User: The target is a DUF1659 domain-containing protein from Bacillaceae.

Target sequence: MAQTILIDRQLRLVYDLGLNKEGKQVFKSKTYSNVKPAADSDQLMAAALILSGLQQYPLFAAERLDVNEIQN

Starting binder: SEELEKAYEEALEFLRKYLDKEGAEELEKLLKKVIKIAKKKGKSDDEIKKFLKAFKESAIVFEDFEEIEKIMKELFKKFFGEDIEELLKEQ

Predicted complex (target, then binder):
Amino acid sequence: MAQTILIDRQLRLVYDLGLNKEGKQVFKSKTYSNVKPAADSDQLMAAALILSGLQQYPLFAAERLDVNEIQN
Amino acid sequence: SEELEKAYEEALEFLRKYLDKEGAEELEKLLKKVIKIAKKKGKSDDEIKKFLKAFKESAIVFEDFEEIEKIMKELFKKFFGEDIEELLKEQ
């Protein structure tokens, strides 16, 4: 019987760089690995806001990514 | 100040609760050093308290020593304008 095993949880911050000279929206992201499985959304959002202050662009989105391995 | 000491003790308690003993001890030593450096550079108790709160609230979501150490160094640079690794070499 196959199983799904969480092997990493990540916090991805997406930054809004604004429009380029062609008028298209540009985004940049930074991903932090090794997020505690027990971290809740309030903790993740608070962390995201603080970490977003380490650079100049406004935070567009904070995303939680789960990396799972499928095993037998 | 009493508010600074409370913020410092809360950061230490976080480290001890969420890391193994060796990781917690290494980060406690680093935290004590960076606070001493901030005070020596004339940073106010309020600035140091804000740094400690930001460190605790950002680091609490991570599991590993390396990411937490990196966050401490990056926040120190943001709050105080100093590269902690360069300052540690000067001692």
């Amino acid at each position: 019987m196959a199983q799904t095993i969480l092997i990493d949880r990540q916090l991805r911050l997406v930054y809004d760089l604004g429009l380029n000279k062609e008028g298209k929206q540009v985004f940049k992201s930074k991903t932090y690995s090794n997020v505690k499985p027990a971290a809740d959304s309030d903790q993740l959002m608070a962390a995201a806001l603080i970490l977003s202050g380490l650079q100049q662009y406004p935070l567009f989105a904070a995303e939680r990514l789960d990396v799972n391995e499928i095993q037998n | 100040s009493e508010e600074l000491e409370k913020a410092y003790e809360e950061a230490l308690e976080f480290l001890r609760k969420y890391l193994d003993k060796e990781g917690a001890e290494e980060l406690e030593k680093l935290l004590k050093k960076v606070i001493k450096i901030a005070k020596k550079k004339g940073k106010s108790d309020d600035e140091i308290k804000k740094f400690l709160k930001a460190f605790k609230e950002s680091a609490i979501v991570f599991e590993d020593f390396e990411e937490i150490e990196k966050i401490m160094k990056e926040l120190f640079k943001k709050f105080f304008g100093e590269d902690i690794e360069e300052l540690l070499k000067e001692q």

Model: Every structure and outcome here is a computer prediction of binding, not a measurement.

User: Up, down or flat: how does the variant with Y18F and A54V affect binding?

Model: Down, by prediction. In the binder's first helix, Phe18 rests against target Lys36 as tyrosine does, but lacks the hydroxyl. In its third helix, Val54 presses on target Ile50, which alanine only grazes. These contacts don't explain the decline, and neither mutation can be singled out. The starting binder remains the parent sequence.

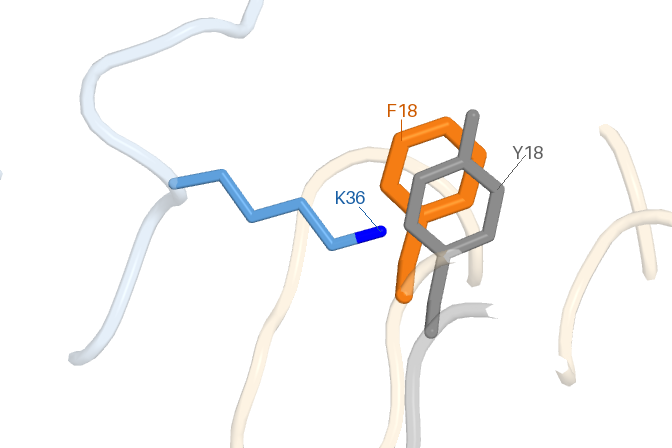
Y18F beside target Lys36, with the old side chain gray, the new one orange and target residues blue. Dashes in these pictures mark polar contacts in a single prediction; some don't hold up in repeat predictions, and the text doesn't count them.

User: Assess whether S58K with L75Q damages binding.

Model: It does; predicted binding suffers badly, and no reliable bound arrangement emerges. In the parent, Ser58 in the third helix sits against target Ile50 and Leu51, while Leu75 in the fourth meets target Leu54. A long, charged lysine and a polar glutamine probably suit this greasy helix face poorly, though either could be responsible. Both are dropped.

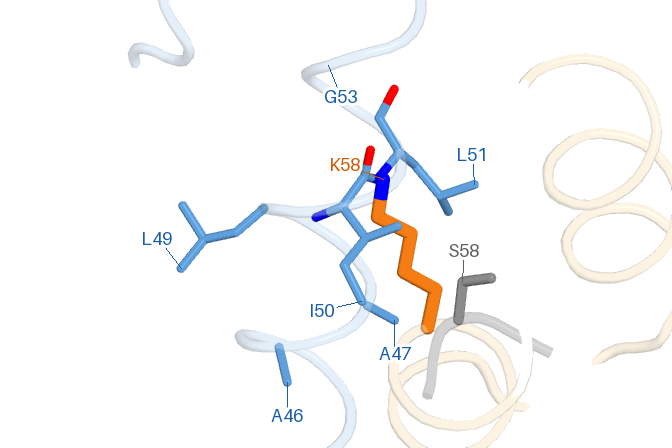
S58K, with the variant laid onto the parent's pose, near target Ala47, Ile50 and Leu51.

User: Would E67T likely compromise the binder's hold?

Model: Unlikely; the modelled hold tightens. Glu67, in the fourth helix, only brushes target Tyr32. Threonine brushes both Tyr32 and Ser33 on that strand, and binder Glu63 gains contact with target Asn34. A shorter, uncharged side chain may let the neighboring binder loop settle closer, though such light contacts leave the cause uncertain. E67T joins the parent sequence.

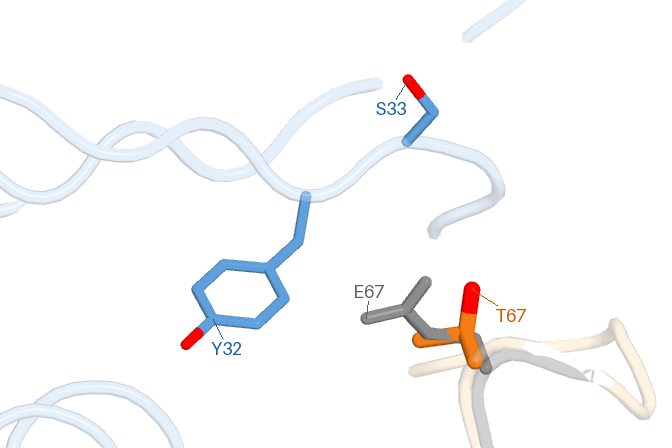
E67T beside target Tyr32 and Ser33.

User: Does I71V send binding up, down or leave it flat?

Model: Down, the prediction says. Binder residue 71, in the fourth helix, touches target Leu51 as either isoleucine or valine. Valine is one carbon smaller, so it probably fills this hydrophobic space less completely. Ile71 stays.

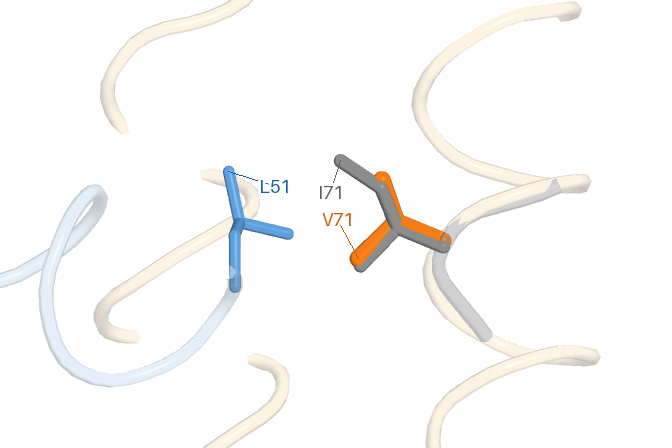
I71V beside target Leu51.

User: Assess whether K78R harms binding.

Model: It doesn't; computed binding is about the same. Lys78, in the fourth helix, hydrogen-bonds to the backbone of target Gly53 and lies against Gly53 and Leu54. Arginine keeps the bond and the Leu54 contact, with less packing at Gly53. Either long, positive side chain seems to serve, and the parent keeps lysine.

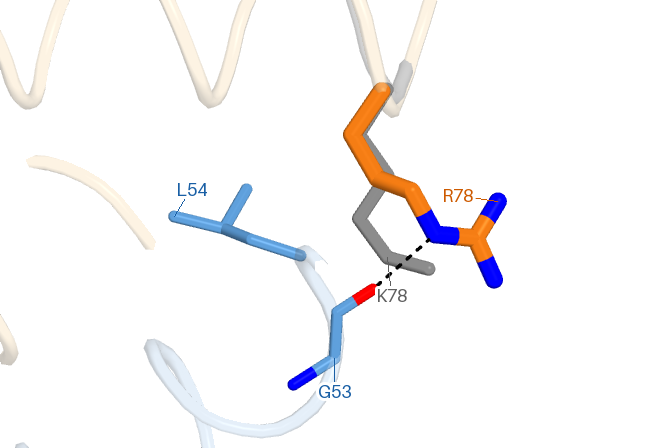
K78R beside target Gly53 and Leu54.

User: Is D64S likely to compromise the hold?

Model: Yes, it is predicted to loosen it. Asp64, in the loop between the binder's third and fourth helices, rests on target Asn34. Serine keeps that contact and adds a hydrogen bond, while binder Thr67 bonds to the backbone of target Ser33. However, binder Leu75 loses target Ile50. The new bonds apparently don't make up for that loss or the missing negative charge, so Asp64 stays.

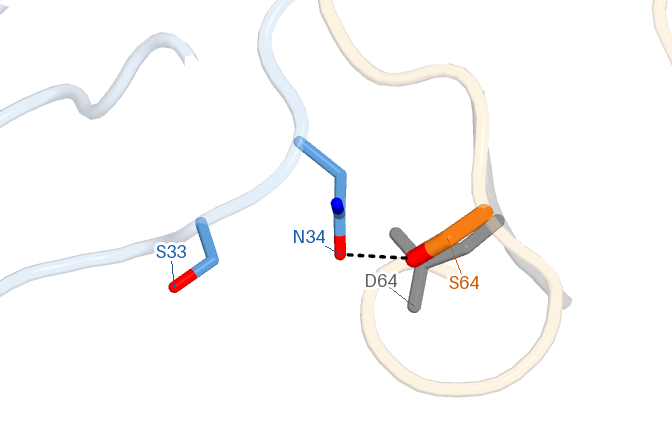
D64S beside target Ser33 and Asn34.

User: Up, down or flat for I60S with K78Q?

Model: Down, in the model. Binder residue 60, at the end of the third helix, keeps its backbone hydrogen bond to target Lys36. Gln78 still bonds to target Gly53 and touches Leu54, but no longer nestles against Gly53. Binder Glu57 gains contact with target Ile50. Losing isoleucine's bulk or lysine's charge could be the cost, but this variant can't separate them. Neither is kept.

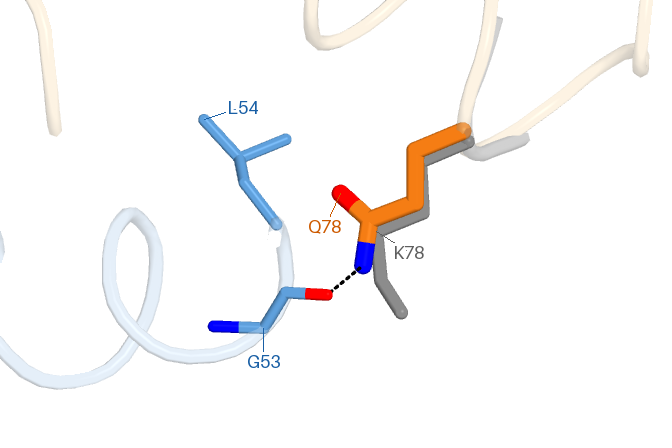
K78Q beside target Gly53 and Leu54.

User: Assess whether F62Y together with I71V damages binding.

Model: It does; expected binding falls sharply, with no trustworthy docked structure. In the parent, the binder's loop residue Phe62 nestles among target Tyr32, Val35 and Leu51, and Ile71 also meets Leu51. Since I71V alone does less harm, the added hydroxyl probably contributes. The parent is unchanged.

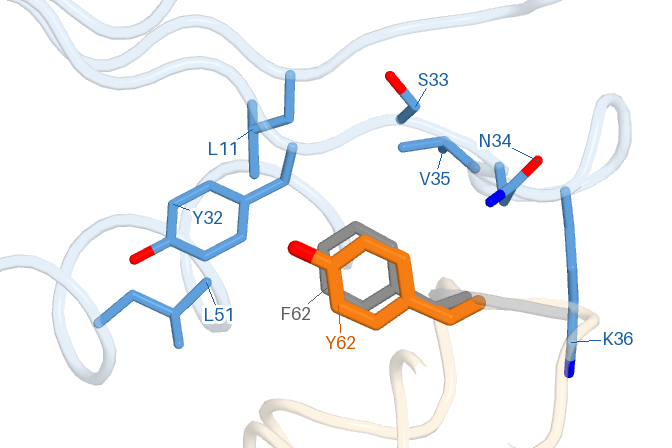
F62Y with target residues including Tyr32, Val35 and Leu51.

User: Would D64N compromise the hold?

Model: Yes, the predictions point to a weaker hold. Asparagine touches target Asn34 just as aspartate does, with nearly the same shape but no charge. Serine also fares worse here, suggesting that the negative charge matters, perhaps by stabilizing the binder's loop, although the contacts don't show how. Asp64 is retained.

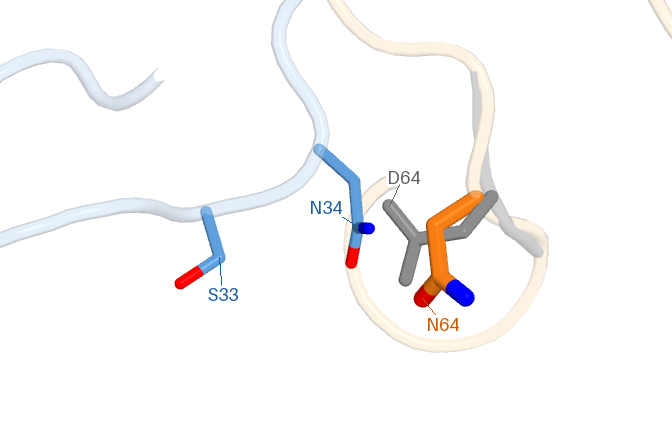
D64N beside target Ser33 and Asn34.

User: Which way does V61L move binding: up, down or flat?

Model: Far down, as modelled. The binder's loop residue Val61 forms a backbone-to-backbone hydrogen bond with target Lys36 and tucks among Ala39, Gln43, Leu44 and Ala47. Leucine keeps the bond but loses Ala39, and binder Glu63 no longer rests against target Asn34. The pocket seems sized for compact valine, so a longer side chain may displace the loop. Val61 stays.

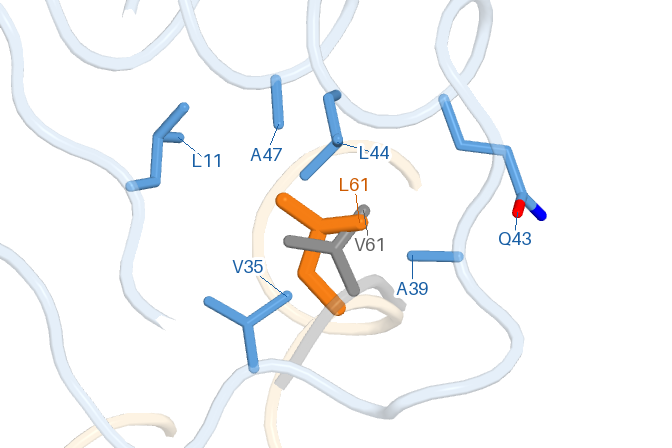
V61L among target residues including Ala39, Gln43, Leu44 and Ala47.

User: Assess whether F62Y alone damages binding.

Model: It does; predicted binding suffers severely. Tyrosine reaches the same target residues as phenylalanine, Tyr32, Val35 and Leu51. Binder Glu57 gains contact with target Ile50, while binder Glu63 loses its packing against target Asn34. The only chemical difference is a hydroxyl, probably costly to bury in a hydrophobic pocket without a bonding partner. The parent keeps Phe62.

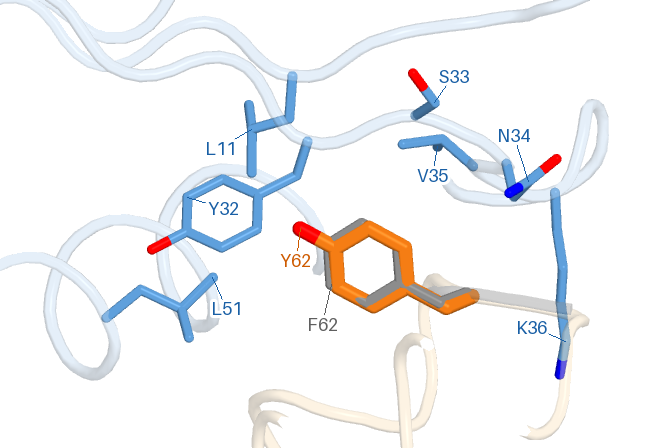
F62Y near target Tyr32, Val35 and Leu51.

User: Would I60Y with I71Y weaken the hold?

Model: Yes, greatly, according to the prediction. Binder Tyr60 keeps the backbone bond to target Lys36 and adds contact with Gln43. Binder Tyr71 abandons target Leu51 for Tyr32 and hydrogen bonds with Ser33. Other contacts form along the target helix, but binder Tyr18, Ser58 and Val61 lose target Lys36, Ile50 and Ala39, respectively. The bulky rings seem to shift the binder into a poorer fit, with each one's share unknown. Both are discarded.

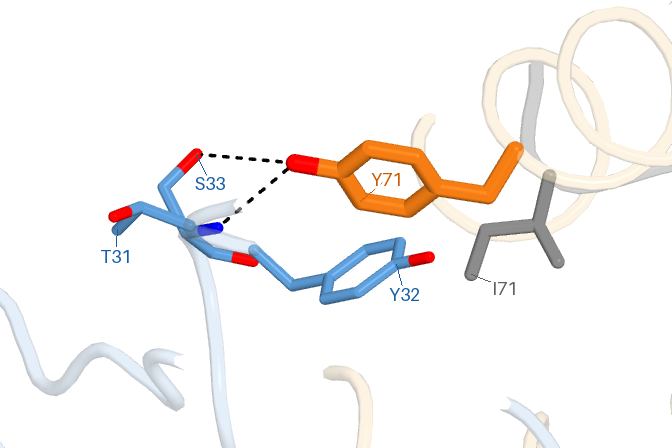
I71Y, with the old binder laid onto the new pose, near target Thr31, Tyr32 and Ser33.

User: Up, down or flat with E57P and F62Y?

Model: Steeply down, by prediction. In the third helix, Glu57 only skims target Ala47 and Ile50, whereas proline sits against Ile50. Binder Tyr62 keeps target Tyr32 and Val35 but loses Leu51. New hydrogen bonds to target Lys36 and Asn34 don't compensate. F62Y is very costly alone, so proline's own effect is unclear. Neither is carried forward.

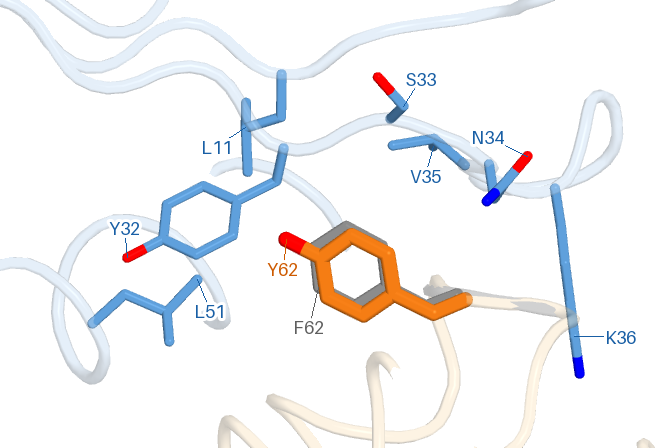
F62Y with target Tyr32, Val35, Leu51 and their neighbors.

User: Assess whether E63Q with I71G hurts binding.

Model: It does; computed binding suffers. In the binder's loop, Gln63 preserves glutamate's backbone bond with target Asn34 and its contacts with Asn34 and Lys36, but carries no charge. Gly71, lacking a side chain, loses target Leu51. That fits the decline with I71V, though the lost charge beside Lys36 may also matter. The parent stands.

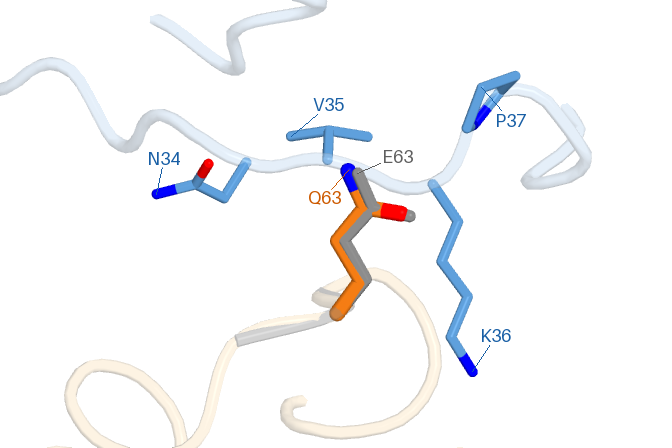
E63Q beside target Asn34, Val35, Lys36 and Pro37.

User: Would Y18D with E57T likely compromise the hold?

Model: Unlikely; the hold is expected to tighten. Binder Asp18 keeps tyrosine's contact with target Lys36 and adds a salt bridge to it. Thr57 sits against target Ala46 and Ile50, where glutamate only skims the helix, and binder Ala54 now meets Ile50 too. Charge pairing and closer hydrophobic packing are both plausible causes, and neither mutation is tested alone. Both join the parent sequence.

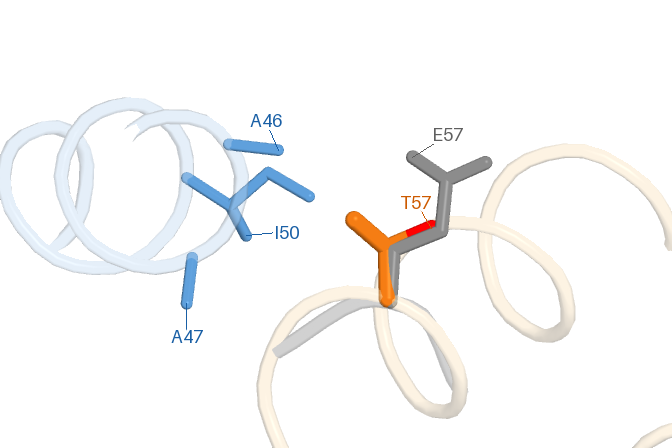
E57T beside target Ala46, Ala47 and Ile50.

User: Is binding up, down or flat with F62W?

Model: Down, in the model. Tryptophan keeps phenylalanine's contacts with target Tyr32, Val35 and Leu51, reaches Leu11 and Asn34, and hydrogen-bonds to the Ser33 backbone. But binder Glu63 loses its backbone bond with target Asn34, and binder Asp18 loses its packing against target Lys36. The larger ring seems to fit at the expense of the loop's pairing with the target. Phe62 stays.

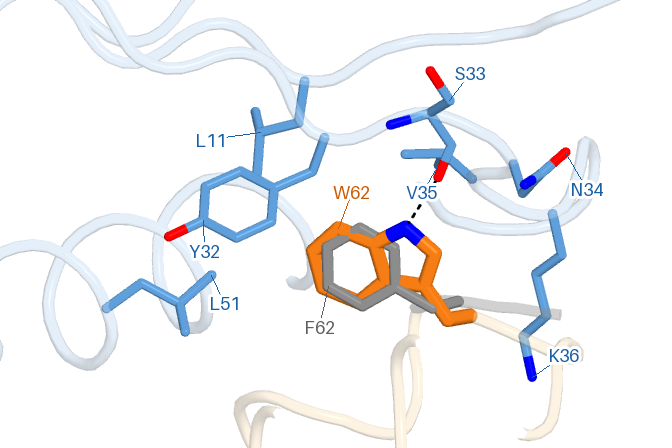
F62W among target residues including Leu11, Tyr32, Ser33, Val35 and Leu51.

User: Which design is best overall?

Model: The one carrying Y18D, E57T and E67T. It is predicted to bind far better than the starting binder, with a confidently modelled interface.

Final binder: SEELEKAYEEALEFLRKDLDKEGAEELEKLLKKVIKIAKKKGKSDDEIKKFLKAFKTSAIVFEDFETIEKIMKELFKKFFGEDIEELLKEQ

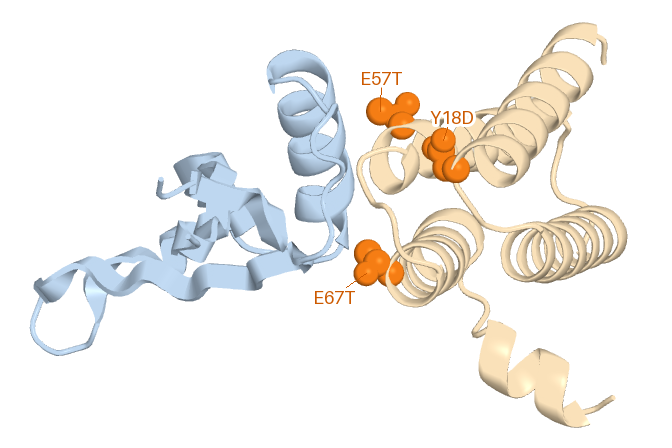
The whole final complex, with the target pale blue, the binder pale orange and side chains that differ from the start as orange spheres.

User: What does this target want from a binder?

Model: The predictions favor a binder loop that pairs with the target's backbone at Asn34 and Lys36, anchored by closely fitted hydrophobic side chains. Binder position 61 suits compact valine, and 62 suits phenylalanine among target Tyr32, Val35 and Leu51. Aspartate is preferred at 64.

Along the target helix, they favor isoleucine at binder position 71 against Leu51, and lysine or arginine at 78 to reach the Gly53 backbone. Small Ser58 and hydrophobic Leu75 look worth keeping, though they are only tested together. At the edges, threonine is favored at 67, as is the combination of Asp18 facing target Lys36 and Thr57 against target Ala46 and Ile50.

They argue against leucine at 61, tyrosine or tryptophan at 62, shrinking 71, and neutralizing 64. Extra contacts or hydrogen bonds are not expected to help when they disturb the existing fit.